The surface we want to cover lies on a 3'-5' exonuclease from Vibrio. It is mostly helical, with leucines and aromatic rings set among polar side chains, and a loop that offers its backbone for hydrogen bonds.

Here is the target: MKKLSTENAIIIDTETTGLGADAEIVEFTAICAHTGKVIVNELVKPTCSIPADATAIHGITDEDVKDAPDFHLVFSNHFLPLLNGRPIIIYNSDFDTRLIIQSLDKHCNAAYVQSVHDLFFKFCVPQCAMLWYAEFFGD

And here is our starting minibinder, 77 residues long: MNEQQLFKLFLQIEHLYGILADLDDDEEEDEFAKQLSPELREIFELLKGMSDEEIEEFMEDVMDEYEEAVERKEEDQ

Folding the sequences together gives this model.
């Protein structure tokens, strides 16, 4: 297997309304893996209220996001520009990927959502696979 | 452009084309454009000047170029 490098990588992480099939993203963050510097940190207005137990975990309330952009705008304006030849690592790959797709589904047509799904399959590296790869083959 | 940048361009066009088709009013189009990053706004304004057939051909050309870029990368491996 090919050794993965994180020196130029971007790490994607999200906060959400919950864990289930109706959950949506409320915060999108991108970090330079090498420096730890935040590249993007955007709040997102979900289509539903943020449950109190989600707020207890991440501190984000309905009031915090009332004037925030919808996720399709955050994705288009802030995520897509990160596609610049750098590796993209999704922190909790199964969960964060699913939540990105679920959140886009609220706003975007099925063809576009499928194309975004193909993007992750083609270009993104799950964090758990990155850690396994580095530990198993790393130095 | 490498294969990642070409796929990004395809996504940008596909997204904006879908939104443009739903906006029937110049005022709605202008309000939406204001929410876009400069890069996306430039693409959106270009698409407004194209027919559906021209946009679909453009998307097809970008995808063809993507596939060629992928093939070149695989052959160089």
């Amino acid at each position: 297997m090919k050794k993965l490098s994180t020196e130029n990588a971007i790490i994607i992480d999200t906060e959400t309304t919950g864990l289930g099939a109706d959950a949506e993203i409320v915060e999108f963050t991108a970090i330079c893996a090498h420096t730890g510097k935040v590249i993007v940190n955007e709040l997102v207005k979900p289509t539903c209220s943020i449950p109190a137990d989600a707020t207890a975990i991440h501190g984000i309330t309905d009031e915090d996001v009332k004037d925030a952009p919808d996720f399709h705008l955050v994705f288009s304006n802030h995520f897509l520009p990160l596609l610049n030849g750098r590796p993209i690592i999704i922190y909790n790959s199964d969960f964060d990927t699913r939540l990105i797709i679920q959140s886009l589904d609220k706003h975007c047509n099925a063809a576009y959502v499928q194309s975004v799904h193909d993007l992750f399959f083609k270009f993104c590296v799950p964090q758990c696979a990155m850690l396994w790869y580095a530990e198993f083959f790393g130095d | 452009m490498n294969e990642q940048q070409l796929f990004k361009l395809f996504l940008q066009i596909e997204h904006l084309y879908g939104i443009l088709a739903d906006l029937d009013d110049d005022e709605e189009e202008d309000e939406f454009a204001k929410q876009l990053s400069p890069e996306l706004r430039e693409i959106f304004e270009l698409l407004k000047g194209m027919s559906d057939e021209e946009i679909e051909e453009f998307m097809e050309d970008v995808m063809d170029e993507y596939e060629e870029a992928v093939e070149r990368k695989e052959e160089d491996q």

Nothing here is measured; every structure and every effect is a prediction.

Binder helix 1 supplies most of the interface, running from the target's Asn84 loop past Phe123 and Leu119 to Tyr112 and His72. Helices 2 and 3 and their connecting loop cover target Leu73, Ser76 and Asn77, while helix 4 reaches Phe123. We make each variant from the best design so far, the template, and compare it with that.

We begin with F7Y and E57K. Binder Phe7, in helix 1, rests on target Leu119 and Phe123, while Glu57, in helix 4, has no lasting contact. This binder is predicted to be a far weaker hit than the template. No reliable pose emerges, perhaps because a hydroxyl suits that greasy patch poorly, though the charge reversal may contribute.

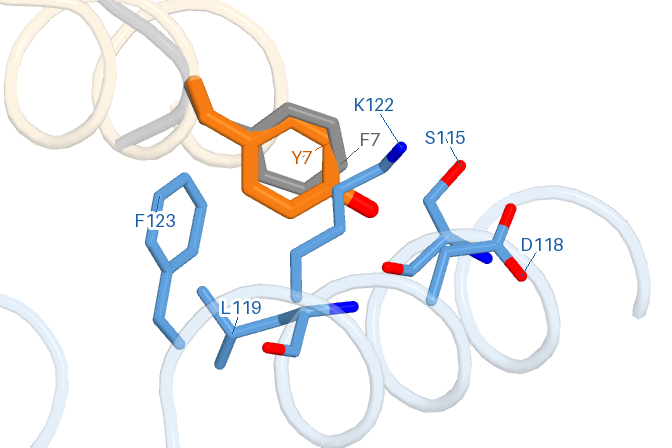
F7Y, overlaid on the template's pose near target Leu119 and Phe123, with the old side chain gray, the new one orange and target residues blue. Only one of the repeated predictions is pictured each time, with dashes for its possible hydrogen bonds; the text goes by what most predictions agree on, which may be fewer bonds.

Next come K8Q and Y66W. Binder Lys8 lies along target Leu80 and Leu83, and Tyr66, in helix 4, meets Phe123. Predicted affinity declines sharply. The binder cannot be placed with confidence, so the contacts cannot tell us which edit matters.

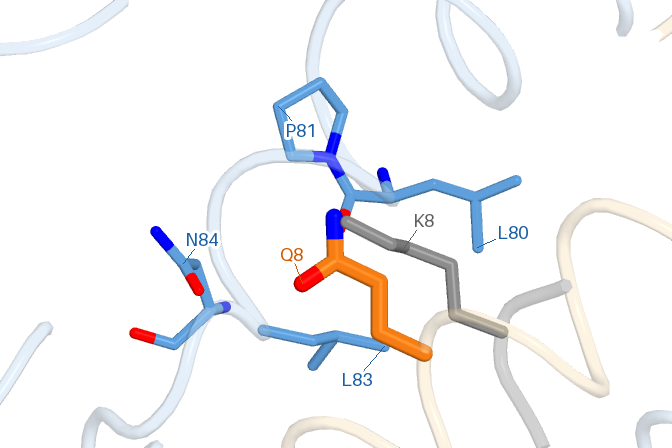
K8Q beside target Leu80 and Leu83.

Now take F32Y alone, in helix 2, where the binder's phenylalanine leans on target Leu73. This edit greatly improves predicted binding. Tyr32 keeps Leu73 and adds a hydrogen bond to target His72. Elsewhere, binder Gln5 gains a bond to Asn84, and binder His15 loses one to Ser76. The likely benefit is a polar anchor added without sacrificing ring packing. We carry F32Y forward.

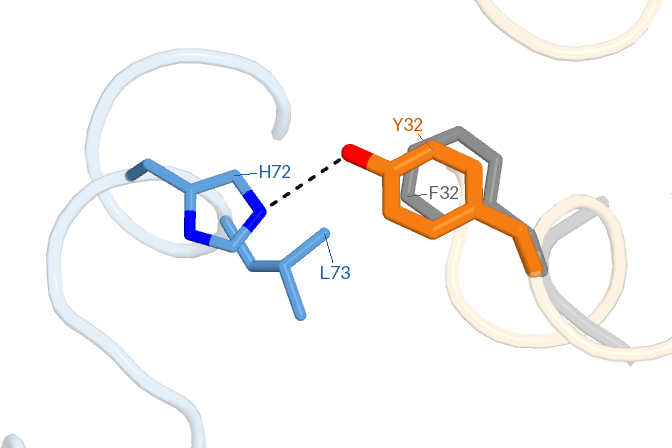
F32Y with target His72 and Leu73.

E3Y and H15F both sit in helix 1, where Glu3 touches target Phe123, and His15 touches target His72 and Tyr112. This form is expected to perform far worse than the template. It has no dependable pose; a larger ring may crowd position 15, but we cannot separate the edits.

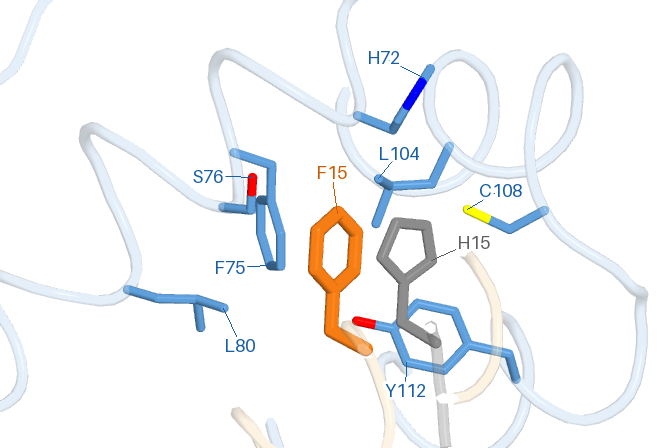
H15F among target His72, Ser76 and Tyr112.

Consider F10L with L36I. Binder Phe10 only grazes target Ser115, and Leu36, in a loop, brushes target Leu73 and Asn77. Modelled binding is severely impaired. Leu10 reaches target Leu119, but the binder shifts, losing hydrogen bonds to Asn84 and Glu3's contact with Phe123. Marginal residues may help set how the binder sits.

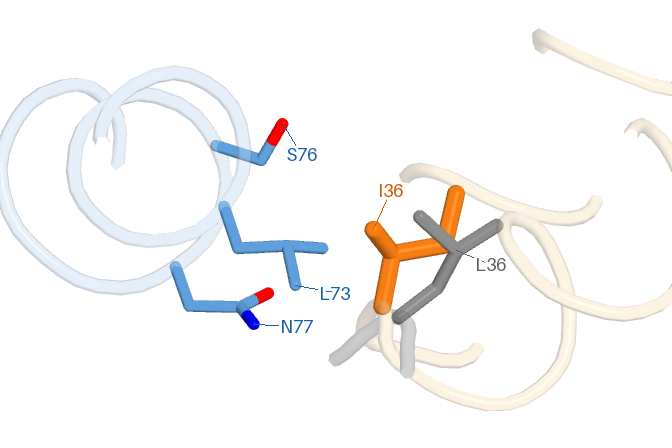
L36I near target Leu73, Ser76 and Asn77.

What about F7W with Q12F? In this template, Phe7 contacts target Leu119, Lys122 and Phe123, and Gln12 just reaches Leu80. With these edits, we expect a much less stable complex. No convincing arrangement appears, possibly because the added bulk keeps helix 1 from lying flat.

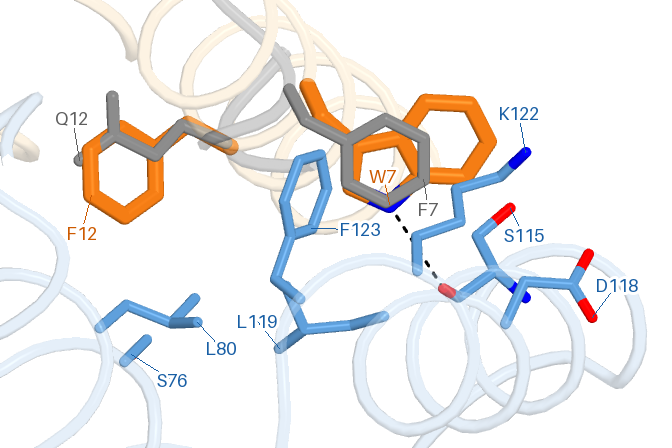
F7W and Q12F facing target Leu80, Leu119 and Phe123.

Q4T and F7T replace that same phenylalanine along with binder Gln4, which hydrogen-bonds to the target backbone at Asn84, Gly85 and Arg86. The prediction is a hit comparable to the template. Thr4 sits against target Leu83, Asn84 and Phe123, Thr7 keeps Leu119 and Phe123, and binder Phe10 and Tyr66 now reach Leu119. New packing may offset the lost bonds. The template stays.

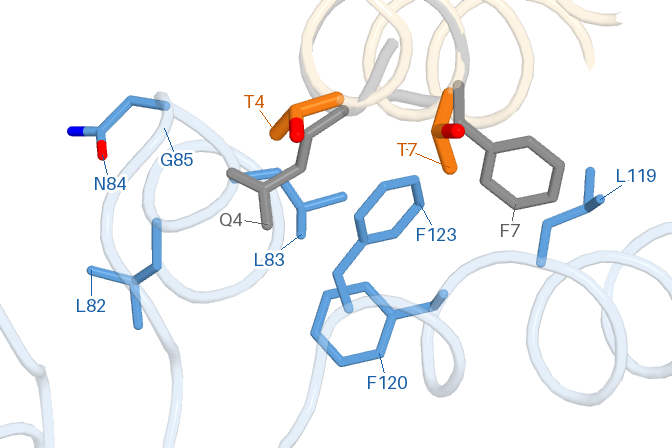
Q4T and F7T with target Leu83, Asn84, Leu119 and Phe123.

Then we have Q5H and H15W. Binder Gln5 bonds to target Asn84, and His15 lies against target His72 and Tyr112. Computed affinity falls steeply, and the pose is uncertain. Again a large ring at position 15 may not fit, though losing Gln5's amide could also matter.

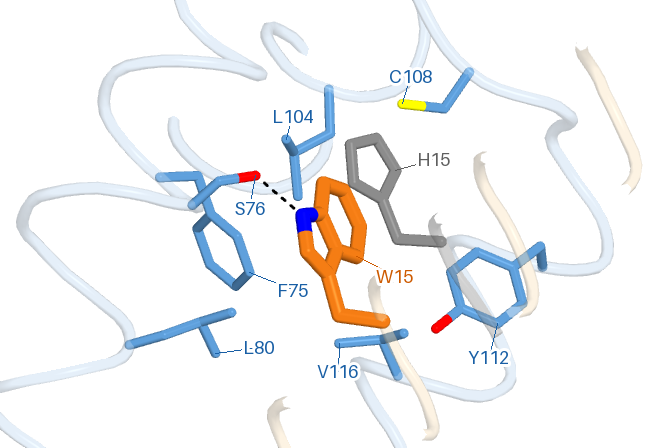
H15W among target Ser76, Leu80 and Tyr112.

E14V changes a helix 1 glutamate that lies on target Tyr112 and hydrogen-bonds to Ser115. The edit greatly weakens predicted binding, leaving no trustworthy pose. Valine's side chain cannot make that bond and is less at home in a helix; either could explain the loss.

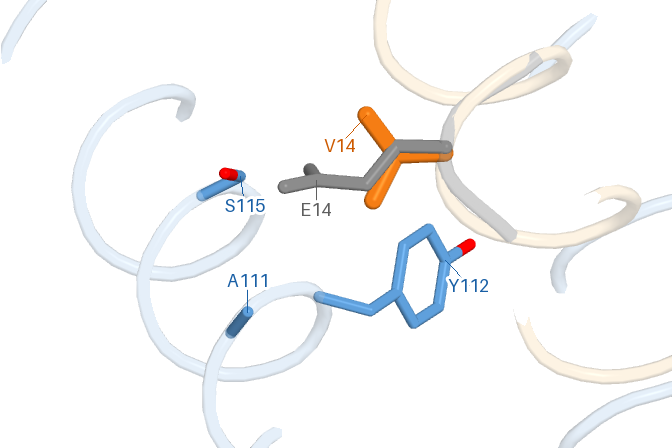
E14V, overlaid on the template's pose, near target Tyr112 and Ser115.

E14Q and H15L change that glutamate together with its neighbor, which touches target His72 and Tyr112. This form is predicted to perform better than the template. Gln14 keeps Tyr112 and the Ser115 bond, and Leu15 keeps the histidine's partners, so the contacts do not explain the gain. Shedding a charge and adding a compact hydrophobe may make burial easier. Both edits go forward.

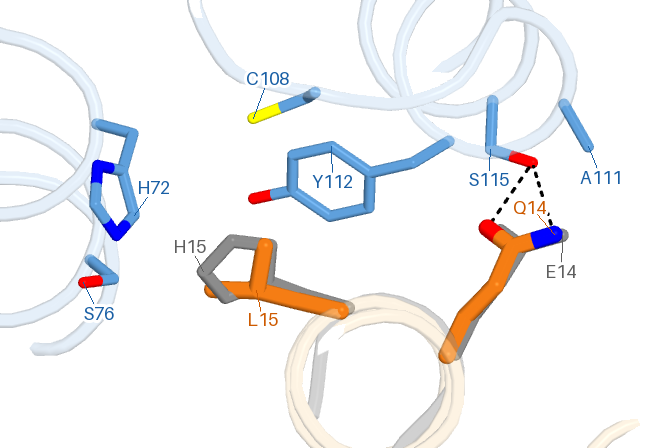
E14Q and H15L with target His72, Tyr112 and Ser115.

Now we pair K8M with L40S. Binder Lys8 contacts target Leu80 and Leu83, and Leu40, in helix 3, covers target Ser76 and Asn77. Predicted binding is impaired. Met8 keeps both leucines and adds Asn84, but Ser40 scarcely reaches its partners, and binder Gln4 loses its bonds to Asn84 and Gly85. Those losses plausibly outweigh the gain.

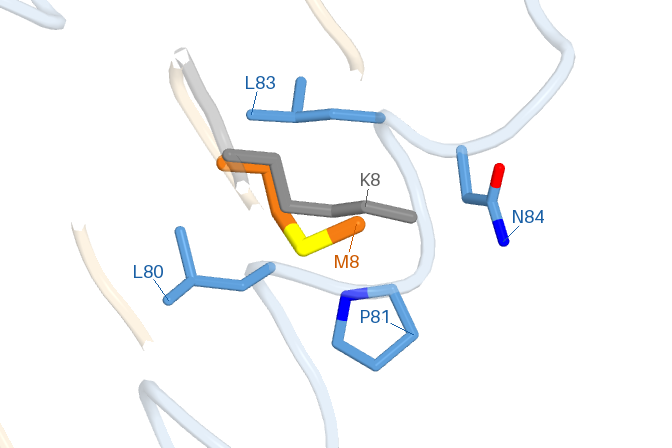
K8M beside target Leu80, Leu83 and Asn84.

E3D and L6Y lie early in helix 1, where Glu3 meets target Phe123 and Leu6 has no steady partner on the target. If the binder acquires both, the complex is expected to be more stable. Asp3 keeps Phe123, Tyr6 still makes no lasting contact, and binder Tyr66 trades Phe123 for a hydrogen bond to target Lys122. The benefit may be indirect, and neither edit alone gets credit. Both join the template.

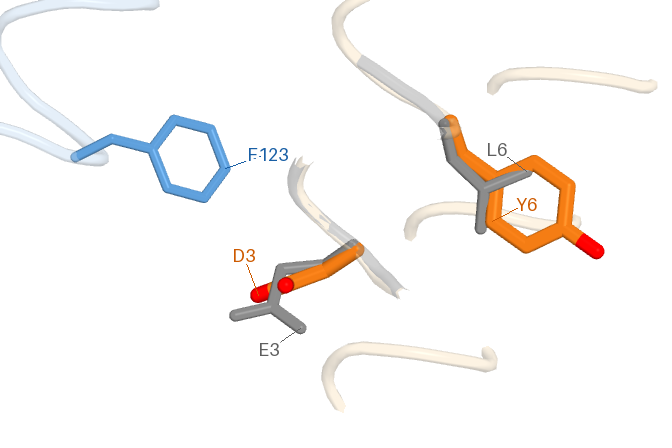
E3D and L6Y, shown with target Phe123.

N2E and S37L are both in binder loops. Asn2 bonds to the backbone of target Asn84, while Ser37 touches target Asn77 and bonds to it through its own backbone. This binder is a much weaker predicted hit. Leu37 preserves the Asn77 contacts, but Glu2 lets go of the target. That release may be costly, although binder Gln5 gains a bond to Asn84, so the explanation is incomplete.

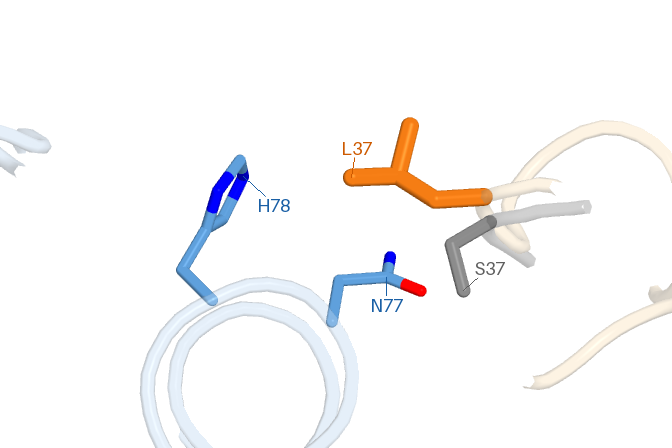
S37L near target Asn77 and His78.

With Q4F and Y32M, we exchange the glutamine bonded to the target's loop and the tyrosine bonded to target His72. Modelled affinity declines. Phe4 finds target Leu83, Asn84, Leu119 and Phe123, while Met32 only skims Leu73. Both side chains give up their hydrogen bonds, and the new packing apparently does not repay that.

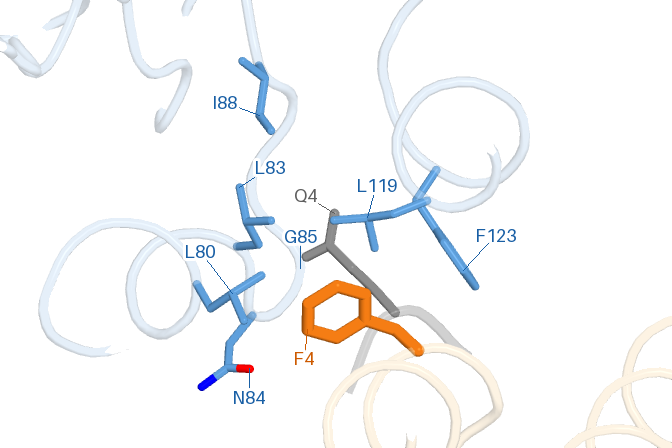
Q4F among target Leu83, Asn84, Leu119 and Phe123.

Turn to Q14A and Q35K. Binder Gln14 engages target Tyr112 and Ser115; Gln35, in helix 2, touches target Leu73 and bonds through its backbone to Asn77. The pair markedly weakens predicted binding. Lys35 retains those contacts and Ala14 keeps Tyr112, but the Ser115 bond disappears, and binder Leu15 leaves His72. Alongside E14V, this suggests that the Ser115 bond matters.

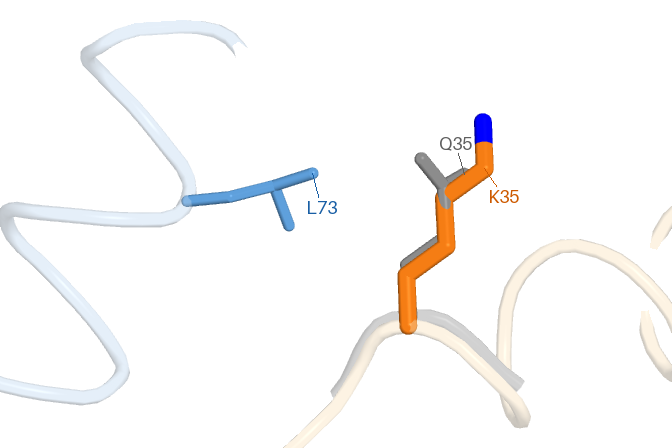
Q35K beside target Leu73.

L11I and I19L swap isomers in helix 1. Leu11 nestles among target Leu80, Tyr112, Ser115, Val116 and Leu119, whereas Ile19 hardly meets target His72. This form is computed to perform far worse. Ile11 loses Val116, Leu19 stays marginal, and the bond to Asn84 from binder Asn2 gives way to one from Gln5. Branching nearer the backbone may fill the pocket less well.

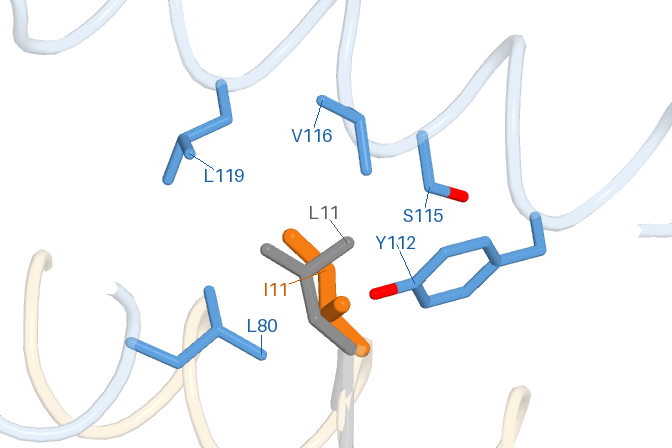
L11I among target Leu80, Tyr112, Val116 and Leu119.

F7E and L11F alter that same leucine and binder Phe7, which now contacts target Asp118, Leu119, Lys122 and Phe123. Predicted binding is badly impaired, with no settled pose. A carboxylate near Asp118 and hydrophobic neighbors could be unfavorable, as could a ring in the leucine's pocket.

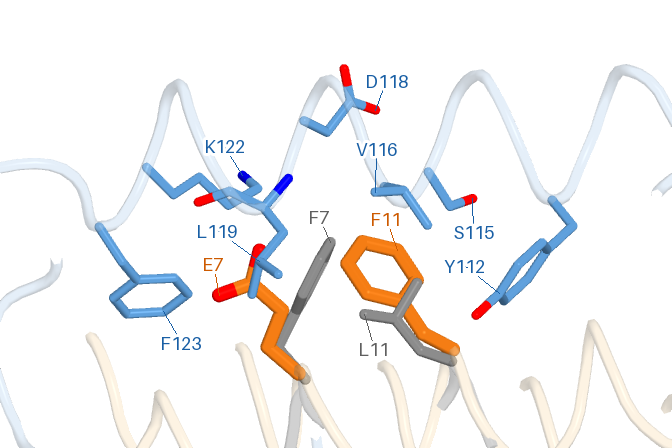
F7E and L11F, overlaid on the template's pose, near target Val116, Asp118 and Leu119.

F7L alone puts an aliphatic side chain where that phenylalanine meets the target's helix. The complex is expected to be about as stable as before. Leu7 holds target Leu119, Lys122 and Phe123 but not Asp118, and nearby contacts reshuffle. An aromatic ring seems dispensable here. We keep the template.

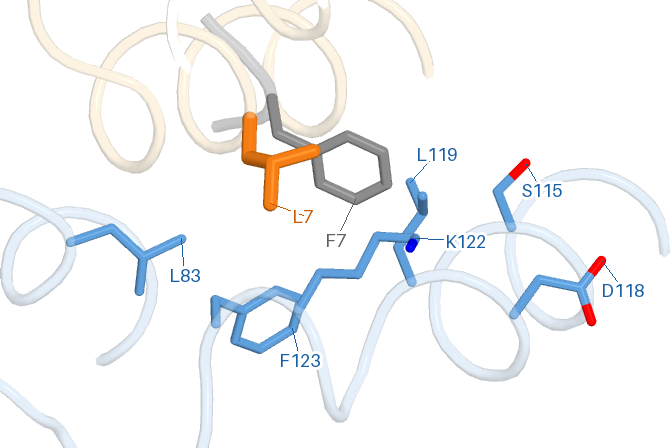
F7L with target Leu119, Lys122 and Phe123.

Our best design, then, carries E3D, L6Y, E14Q, H15L and F32Y. Its interface is confidently modelled, and it is predicted to bind far better than the start.

Here is its sequence: MNDQQYFKLFLQIQLLYGILADLDDDEEEDEYAKQLSPELREIFELLKGMSDEEIEEFMEDVMDEYEEAVERKEEDQ

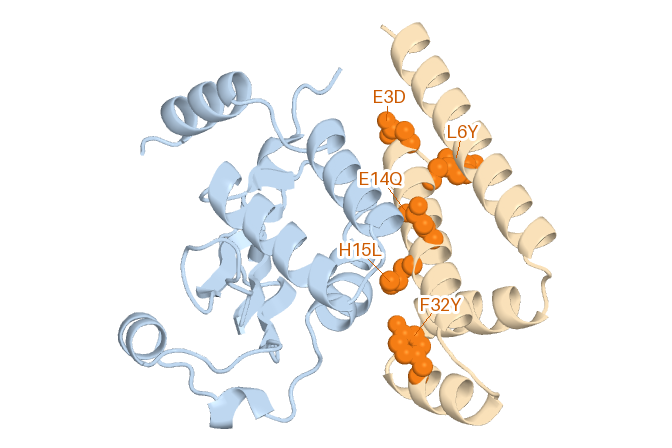
The final complex, with the target pale blue, the binder pale orange and side chains that differ from the start as orange spheres.

So what does this target want? The predictions favor a hydrophobic stripe along binder helix 1: leucine at 11 reaching target Val116, leucine at 15 against His72 and Tyr112, and phenylalanine or leucine at 7 over Leu119 and Phe123, where threonine also passes alongside Q4T.

Around that stripe they favor hydrogen bonds. The clearest case is binder Tyr32 with target His72, followed by Gln14 with Ser115. The binder's Asn2 and Gln4 hold the Asn84 loop, its backbone at 35 and 37 holds Asn77 with Leu40 packed nearby, and its Tyr66 bonds to Lys122 once Asp3 and Tyr6 are present.

They disfavor valine at 14. More tentatively, because these edits come in pairs, they argue against alanine at 14, large rings at 15, isoleucine or phenylalanine at 11, tyrosine, tryptophan or glutamate at 7, and trading the polar anchors at 4 and 32 for purely hydrophobic side chains.